Redesigning a nanobody against an actinomycete acetone carboxylase

The starting design was a nanobody of 118 residues, modelled with all three of its binding loops (CDR1, CDR2 and CDR3) against acetone carboxylase from Actinomycetes. Every structure and outcome described here was computed, and binding was never measured.

Target sequence, possibly a single domain of the enzyme: MADSGPAETRCSRRDCRASATWALVWNNPKVHTPDRRKVWVACDEHREYLTSFLDARGFLREVTPMAEFEG

Starting nanobody: QVQLVETGGGLVQPGGSLKLSCAASGSSISDAEVGWYRQAPGKQRELVATMDDDGGTYSEDSVKGRFTISRDNAKNTVYLQMNSLKPEDTAVYYCNAFYEEEPGEDYWGQGTQVTVSS

Co-folded model of the target and the binder:
Amino acid sequence: MADSGPAETRCSRRDCRASATWALVWNNPKVHTPDRRKVWVACDEHREYLTSFLDARGFLREVTPMAEFEG
Amino acid sequence: QVQLVETGGGLVQPGGSLKLSCAASGSSISDAEVGWYRQAPGKQRELVATMDDDGGTYSEDSVKGRFTISRDNAKNTVYLQMNSLKPEDTAVYYCNAFYEEEPGEDYWGQGTQVTVSS
């Protein structure tokens, strides 16, 4: 199976080389339709940082382990 | 690398208006999630208004109808038009930008003081 999804994606945080283990779905719900889904991926160490970044803005929609993430 | 510089703050009487500008350099803000935040003495920084990379806008309930965020991509500048100012709006106002392609990396200006006092 070709690797085209998050399973091989490294953590999205700048200069992080760890494998992503979490998918973070986000959007700006105040300005777009509810079905707008943007995705960041994070390792265990950066999960809290990136979720807090998005949550402080009200942008966080979903936090899902990469193994369970379907998009 | 993006640098943001706010201008347009000052002292204004209740009921007055100000227009804040946030000039960006180093990268285009046309693709950025942008926002204005404010911080009053002794309080945490709070969101005031935001604009998505597609141009959708939002203002918090406390300023809705009074404050409007806008963006001029040709000038690489974000604005906050503030009308019907109240003493409760007194704060340092900060411009913020971040990019979908740079997770967890945000850019902040140094802030501009807005003081609403009779």

Residues are numbered sequentially along each chain, not by an antibody scheme. In CDR3, Phe98 lay among the target's Trp26, Trp40, Phe53, Arg57 and Phe59. Further along the loop, Pro103 rested on target Ser12, Trp40 and Leu50, and the backbone of Gly104 hydrogen-bonded to target Tyr49. Acidic side chains from all three loops formed salt bridges with the target's Arg13, Arg36, Lys38 and Arg57, while CDR2 also met a target loop bearing Lys30, Val31 and His32. Each variant was made from the best design so far, the incumbent, and compared with it.

The first variant had phenylalanine in place of Tyr58 and leucine in place of Gly104. The modelled interface deteriorated sharply, and the nanobody could not be placed reliably. Phenylalanine lacks the hydroxyl that probably formed Tyr58's hydrogen bond to target Lys30, and leucine may have crowded the backbone's approach to target Tyr49. Either could have been responsible.

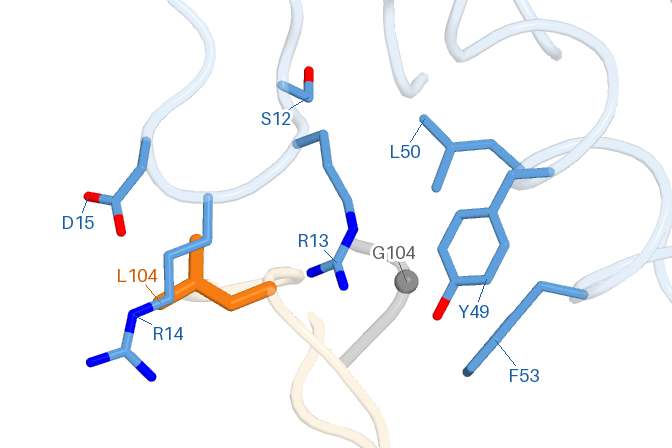
Leucine in place of Gly104, overlaid on the earlier pose near target Tyr49, Leu50 and Phe53, with the old side chain gray, the new one orange and target residues blue. These views use one predicted model apiece and draw its polar contacts as dashes; the discussion ignores those that don't recur across predictions.

Leucine in place of Asp53, with lysine in place of Pro103, was predicted to weaken binding greatly. No dependable pose emerged. Leucine could not replace the aspartate's salt bridges to target Arg36 and Lys38, and a flexible, charged lysine was probably ill suited to the proline's seat on target Trp40 and Leu50.

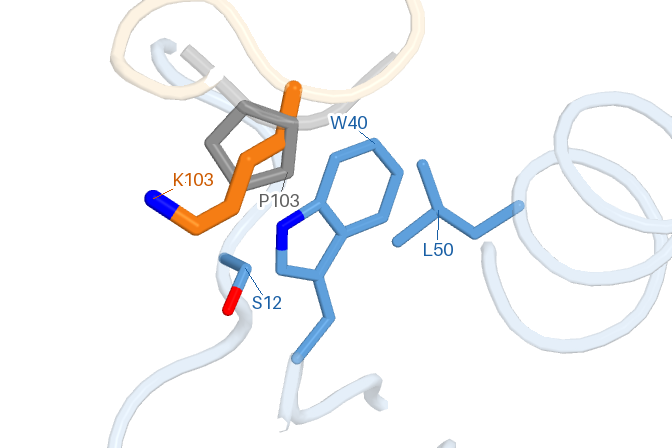
Lysine in place of Pro103, beside target Ser12, Trp40 and Leu50.

The next variant had tryptophan in place of Pro103, phenylalanine in place of both Gly104 and Glu105, and tyrosine in place of Asp106. The modelled interaction became much weaker, and its geometry uncertain. The charges that had paired with target Arg13 and Arg57 were gone, and consecutive aromatic rings may have been too bulky for a loop lying so close to the target.

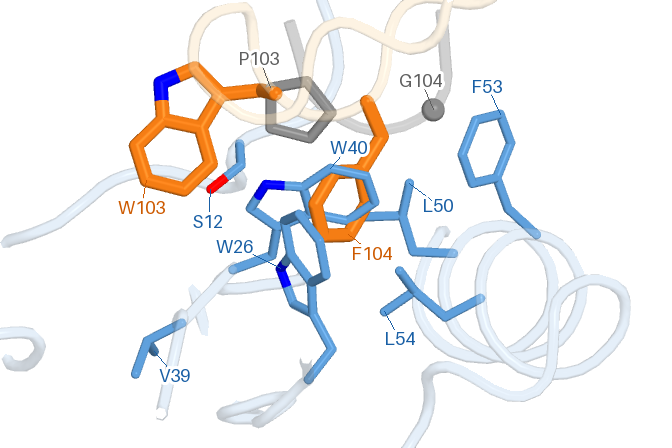
Phenylalanine in place of Gly104 and tryptophan in place of Pro103, overlaid on the earlier pose near target Trp40, Leu50 and Phe53.

With glutamate in place of Gly56, isoleucine in place of Thr57, proline in place of Gly104 and tryptophan in place of Asp106, the modelled interface deteriorated severely. The new contacts could not be read with confidence. The CDR2 pair had only grazed target Val31, so suspicion fell more on CDR3: proline restricts the backbone that had bonded to target Tyr49, and tryptophan cannot form a salt bridge with target Arg57.

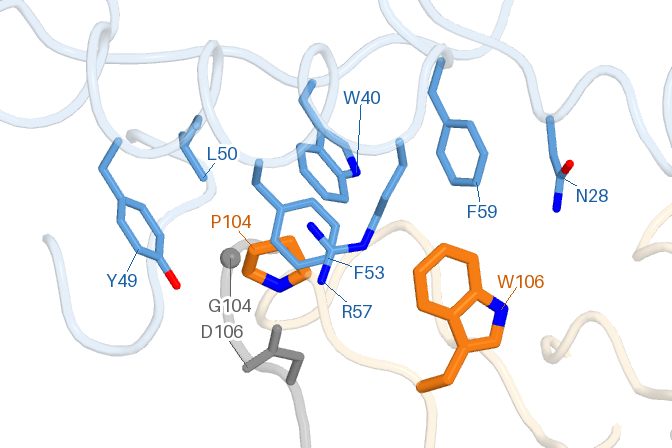
Proline in place of Gly104 and tryptophan in place of Asp106, near target Tyr49, Phe53 and Arg57.

Serine in place of Thr57 left the modelled interaction essentially unchanged. Both residues merely brushed target Val31, so the threonine's methyl group apparently contributed little. The starting design remained the incumbent.

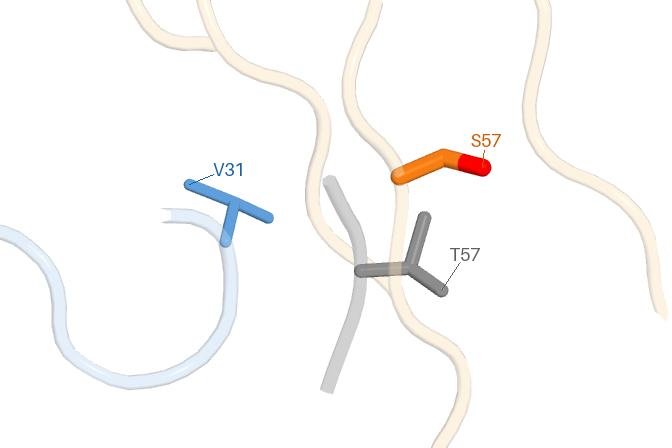
Serine in place of Thr57, beside target Val31.

Glutamate in place of Asp54, together with serine in place of Glu100, made little difference to predicted binding and was not kept. The longer Glu54 retained the salt bridge to target Arg36 and added packing against it. Ser100 lost the packing and salt bridge with target Lys38, but still touched target Trp26 and kept the backbone hydrogen bond to target Trp40. A gain may have offset a loss, or neither may have mattered much.

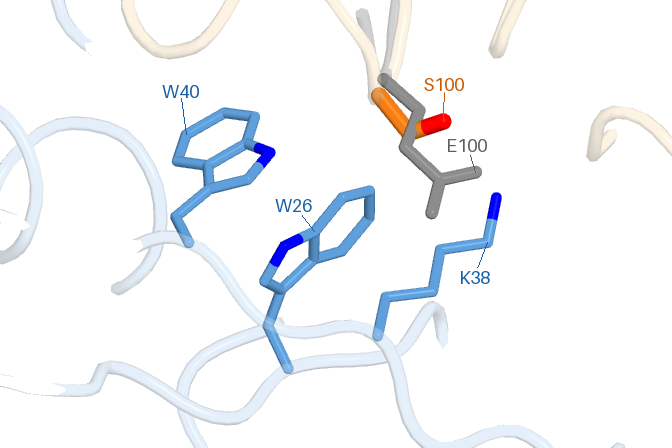
Serine in place of Glu100, with target Trp26, Lys38 and Trp40.

Another variant combined tyrosine in place of Glu33, asparagine in place of Asp52, histidine in place of Tyr99 and threonine in place of Pro103. The modelled interaction got weaker, with no trustworthy pose. The mutations removed Glu33's salt bridge to target Lys38, altered a partner of target His32 and took the proline ring away from target Trp40, but their effects could not be separated.

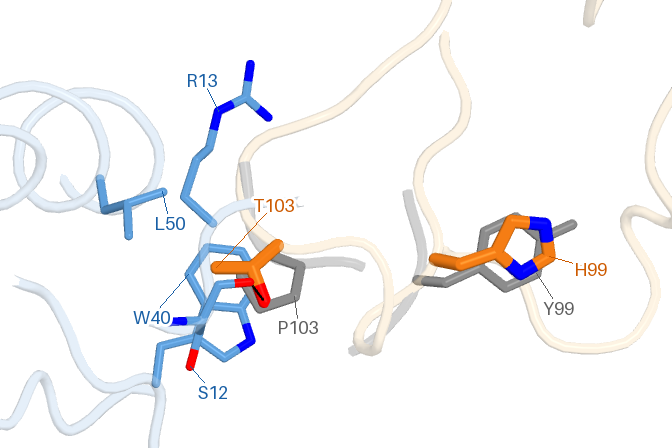
Threonine in place of Pro103 and histidine in place of Tyr99, near target Ser12, Trp40 and Leu50.

Arginine in place of Gly56, valine in place of Tyr99, glycine in place of Pro103 and leucine in place of Gly104 were together predicted to weaken binding. The pose was again unsettled. Glycine would give up the proline's packing and stiffness, while leucine would add bulk beside target Tyr49, so CDR3 may have lost its fit.

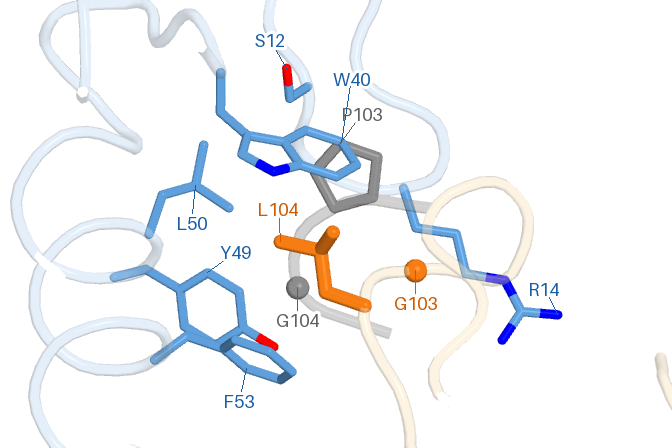
Leucine in place of Gly104 and glycine in place of Pro103, near target Trp40, Tyr49 and Leu50.

Tyrosine in place of Glu33 was then tried alone. The modelled interface improved, and this variant became the incumbent. The glutamate had touched target Trp26 and paired with target Lys38; the tyrosine gave up that salt bridge and lay against both Trp26 and Phe59 of the target. In CDR2, Asp52 gained packing and a hydrogen bond with target Asn28, and Asp54 a hydrogen bond with target His32. A ring seemed to suit this aromatic patch better than a charge, a benefit that the accompanying mutations had evidently masked earlier.

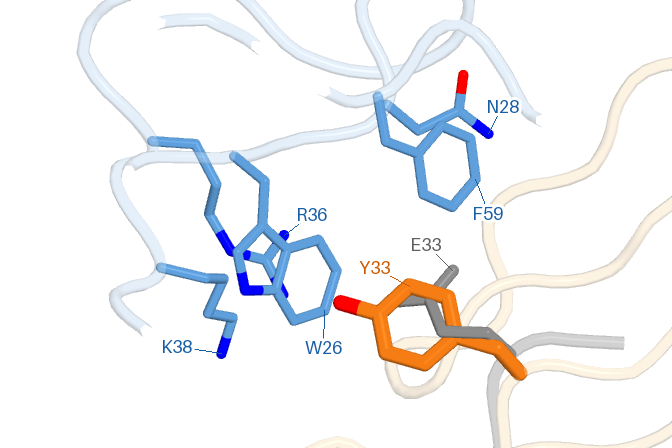
Tyrosine in place of Glu33, among target Trp26, Asn28, Lys38 and Phe59.

With leucine in place of Phe98, the modelled interaction got weaker. The phenylalanine had reached target Trp26, Trp40, Phe53, Arg57 and Phe59, whereas leucine reached only Phe53. Hydrophobic character alone appeared insufficient without the breadth of the ring.

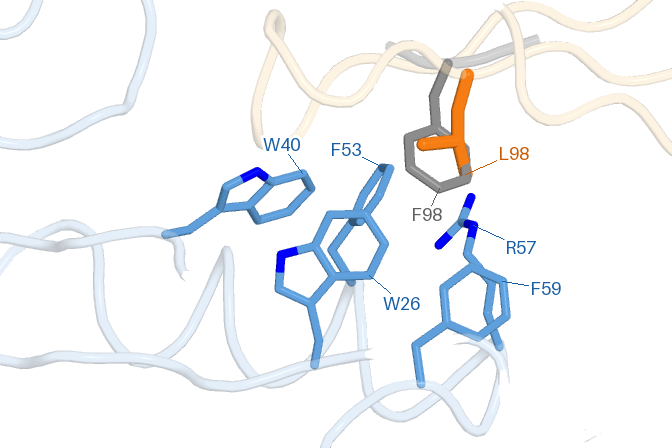
Leucine in place of Phe98, among target Trp26, Trp40, Phe53, Arg57 and Phe59.

Leucine in place of both Tyr33 and Asp53 made the modelled interface deteriorate greatly. Leu33 touched target Asn28 and Phe59 but no longer Trp26, and Leu53 lost the salt bridge to target Arg36 without finding a lasting partner. Binder Asp52 also lost contacts with target Asn28 and His32. New packing of binder Leu47 on target Lys30 evidently did not compensate.

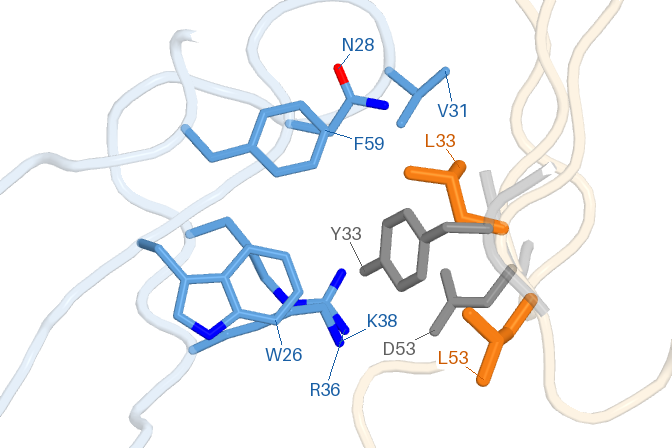
Leucine in place of Tyr33 and Asp53, near target Trp26, Asn28, Arg36 and Phe59.

Aspartate in place of Thr57, with tryptophan in place of Tyr99, was predicted to strengthen binding, and both mutations passed into the incumbent. The contacts did not explain the gain. Binder positions 57 and 99 still only skimmed target Val31 and Trp40, respectively, and binder Asp52 lost its packing on target His32.

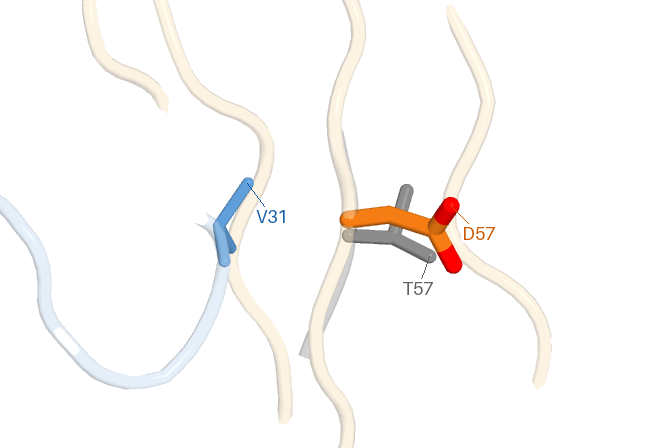
Aspartate in place of Thr57, beside target Val31.

Next came alanine in place of Asp52 and methionine in place of Glu105. The modelled interface deteriorated. Alanine lost the hydrogen bond and packing with target Asn28, and methionine exchanged a salt bridge with target Arg13 for packing on target Arg14. Binder Asp54 gained packing on target His32, but the lost polar interactions probably counted for more.

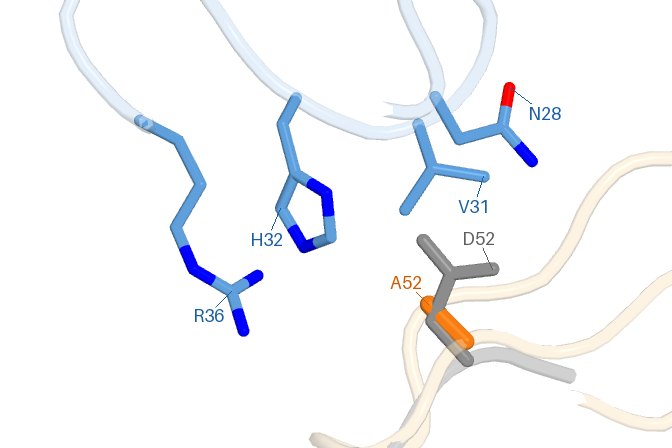
Alanine in place of Asp52, near target Asn28, Val31 and His32.

Aspartate in place of Phe98 was predicted to weaken binding drastically, leaving no reliable pose. Like leucine, it removed the ring from the target's aromatic cluster. It would also bury a charge there, which may explain why the loss was larger.

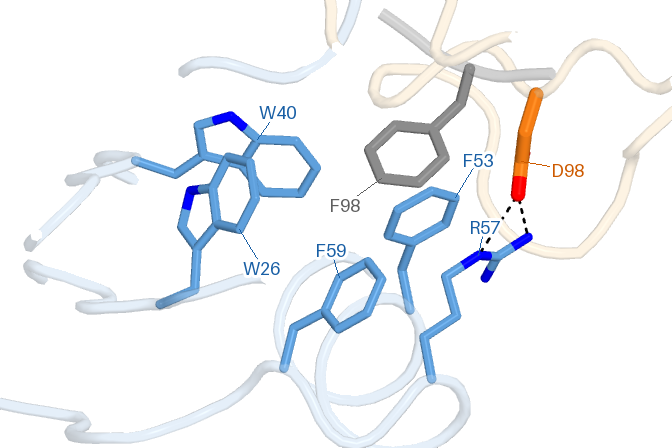
Aspartate in place of Phe98, among target Trp26, Trp40, Phe53, Arg57 and Phe59.

With isoleucine in place of Gly104, the modelled interaction became far weaker, and the nanobody had no convincing placement. This variant isolated a position previously changed only alongside others. Glycine probably allowed the close approach or backbone shape needed for the hydrogen bond to target Tyr49, consistent with the losses in variants carrying leucine, phenylalanine or proline there.

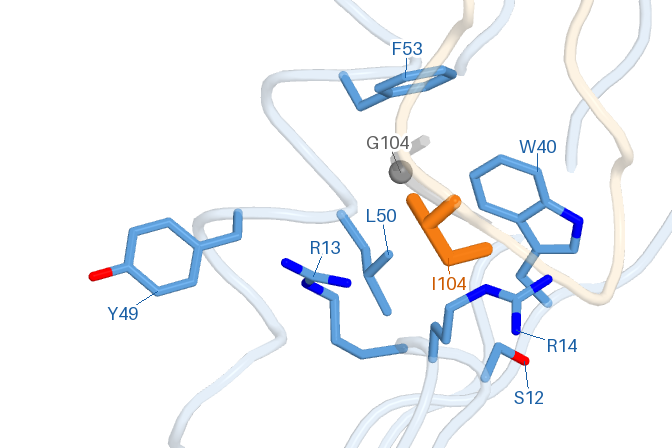
Isoleucine in place of Gly104, near target Tyr49, Leu50 and Phe53.

A further variant had leucine in place of Gly56, threonine in place of Asp57, and aspartate in place of both Glu101 and Glu105. The modelled interaction got stronger, and all four mutations were carried forward. Where glycine had hardly reached target Val31, Leu56 packed against it and target His32, and binder Asp52 regained its own packing on that histidine. Asp105 formed salt bridges with both Arg13 and Arg14 of the target, whereas the glutamate had engaged only Arg13. The restored Thr57 stayed marginal, and position 101 had no persistent contact before or after. Leu56 and Asp105 were thus the likeliest contributors, although neither was tested alone.

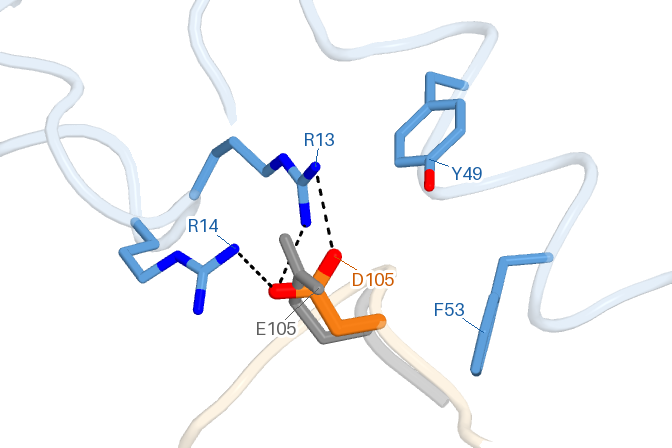
Aspartate in place of Glu105, near target Arg13 and Arg14.

Asparagine in place of both Tyr33 and Asp52 was combined with valine in place of Leu56 and tryptophan in place of Phe98. The modelled interface deteriorated steeply. Asn33 lost hold of target Trp26 and Phe59, and Asn52 and Val56 touched only target Val31. The salt bridge from binder Asp53 to target Arg36 disappeared, as did the hydrogen bond from binder Asp54 to target His32. Trp98 kept the aromatic contacts but not target Arg57, which suggested that much of the damage lay in CDR1 and CDR2.

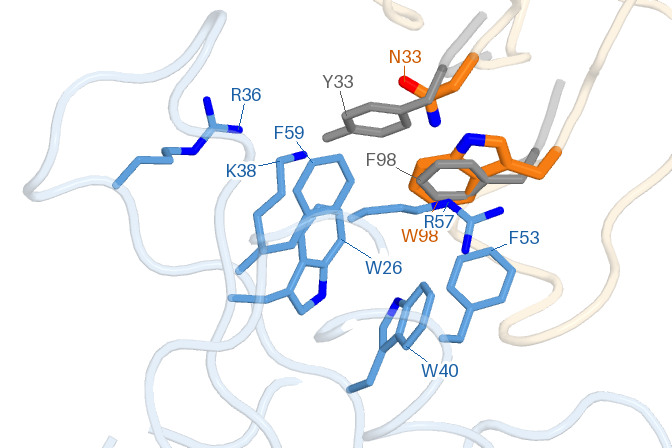
Tryptophan in place of Phe98 and asparagine in place of Tyr33, among target Trp26, Trp40, Phe53 and Phe59.

The best design overall therefore differed from the start by Tyr33, Leu56, Trp99, Asp101 and Asp105. Its interface was modelled with confidence, and together these mutations were predicted to strengthen binding greatly.

Final nanobody: QVQLVETGGGLVQPGGSLKLSCAASGSSISDAYVGWYRQAPGKQRELVATMDDDGLTYSEDSVKGRFTISRDNAKNTVYLQMNSLKPEDTAVYYCNAFWEDEPGDDYWGQGTQVTVSS

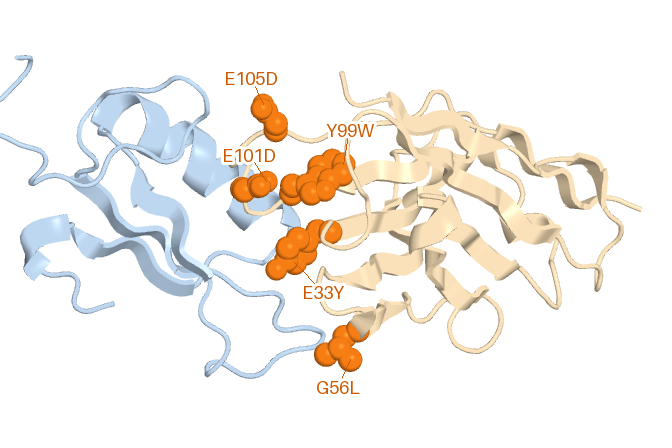
The final complex, with the target pale blue, the nanobody pale orange and the side chains that differ from the start as orange spheres.

Against this target, the predictions favor an aromatic center with acidic residues around it. Binder Phe98 and Tyr33 cover the target's aromatic cluster, while Pro103 and Gly104 hold CDR3 close to target Trp40 and Tyr49. Carboxylates at binder positions 53, 54, 105 and 106 meet the target's arginines and Lys38. Binder Asp52 supplies a hydrogen bond to target Asn28, and a leucine at binder position 56 covers target Val31 and His32. Binder positions 57 and 100 appear more tolerant. The predictions most clearly disfavor a smaller or charged residue in place of Phe98 and bulk in place of Gly104. They also argue against replacing Pro103 or neutralizing Asp52, Asp53, Asp105 or Asp106, although that evidence comes only from combined mutations.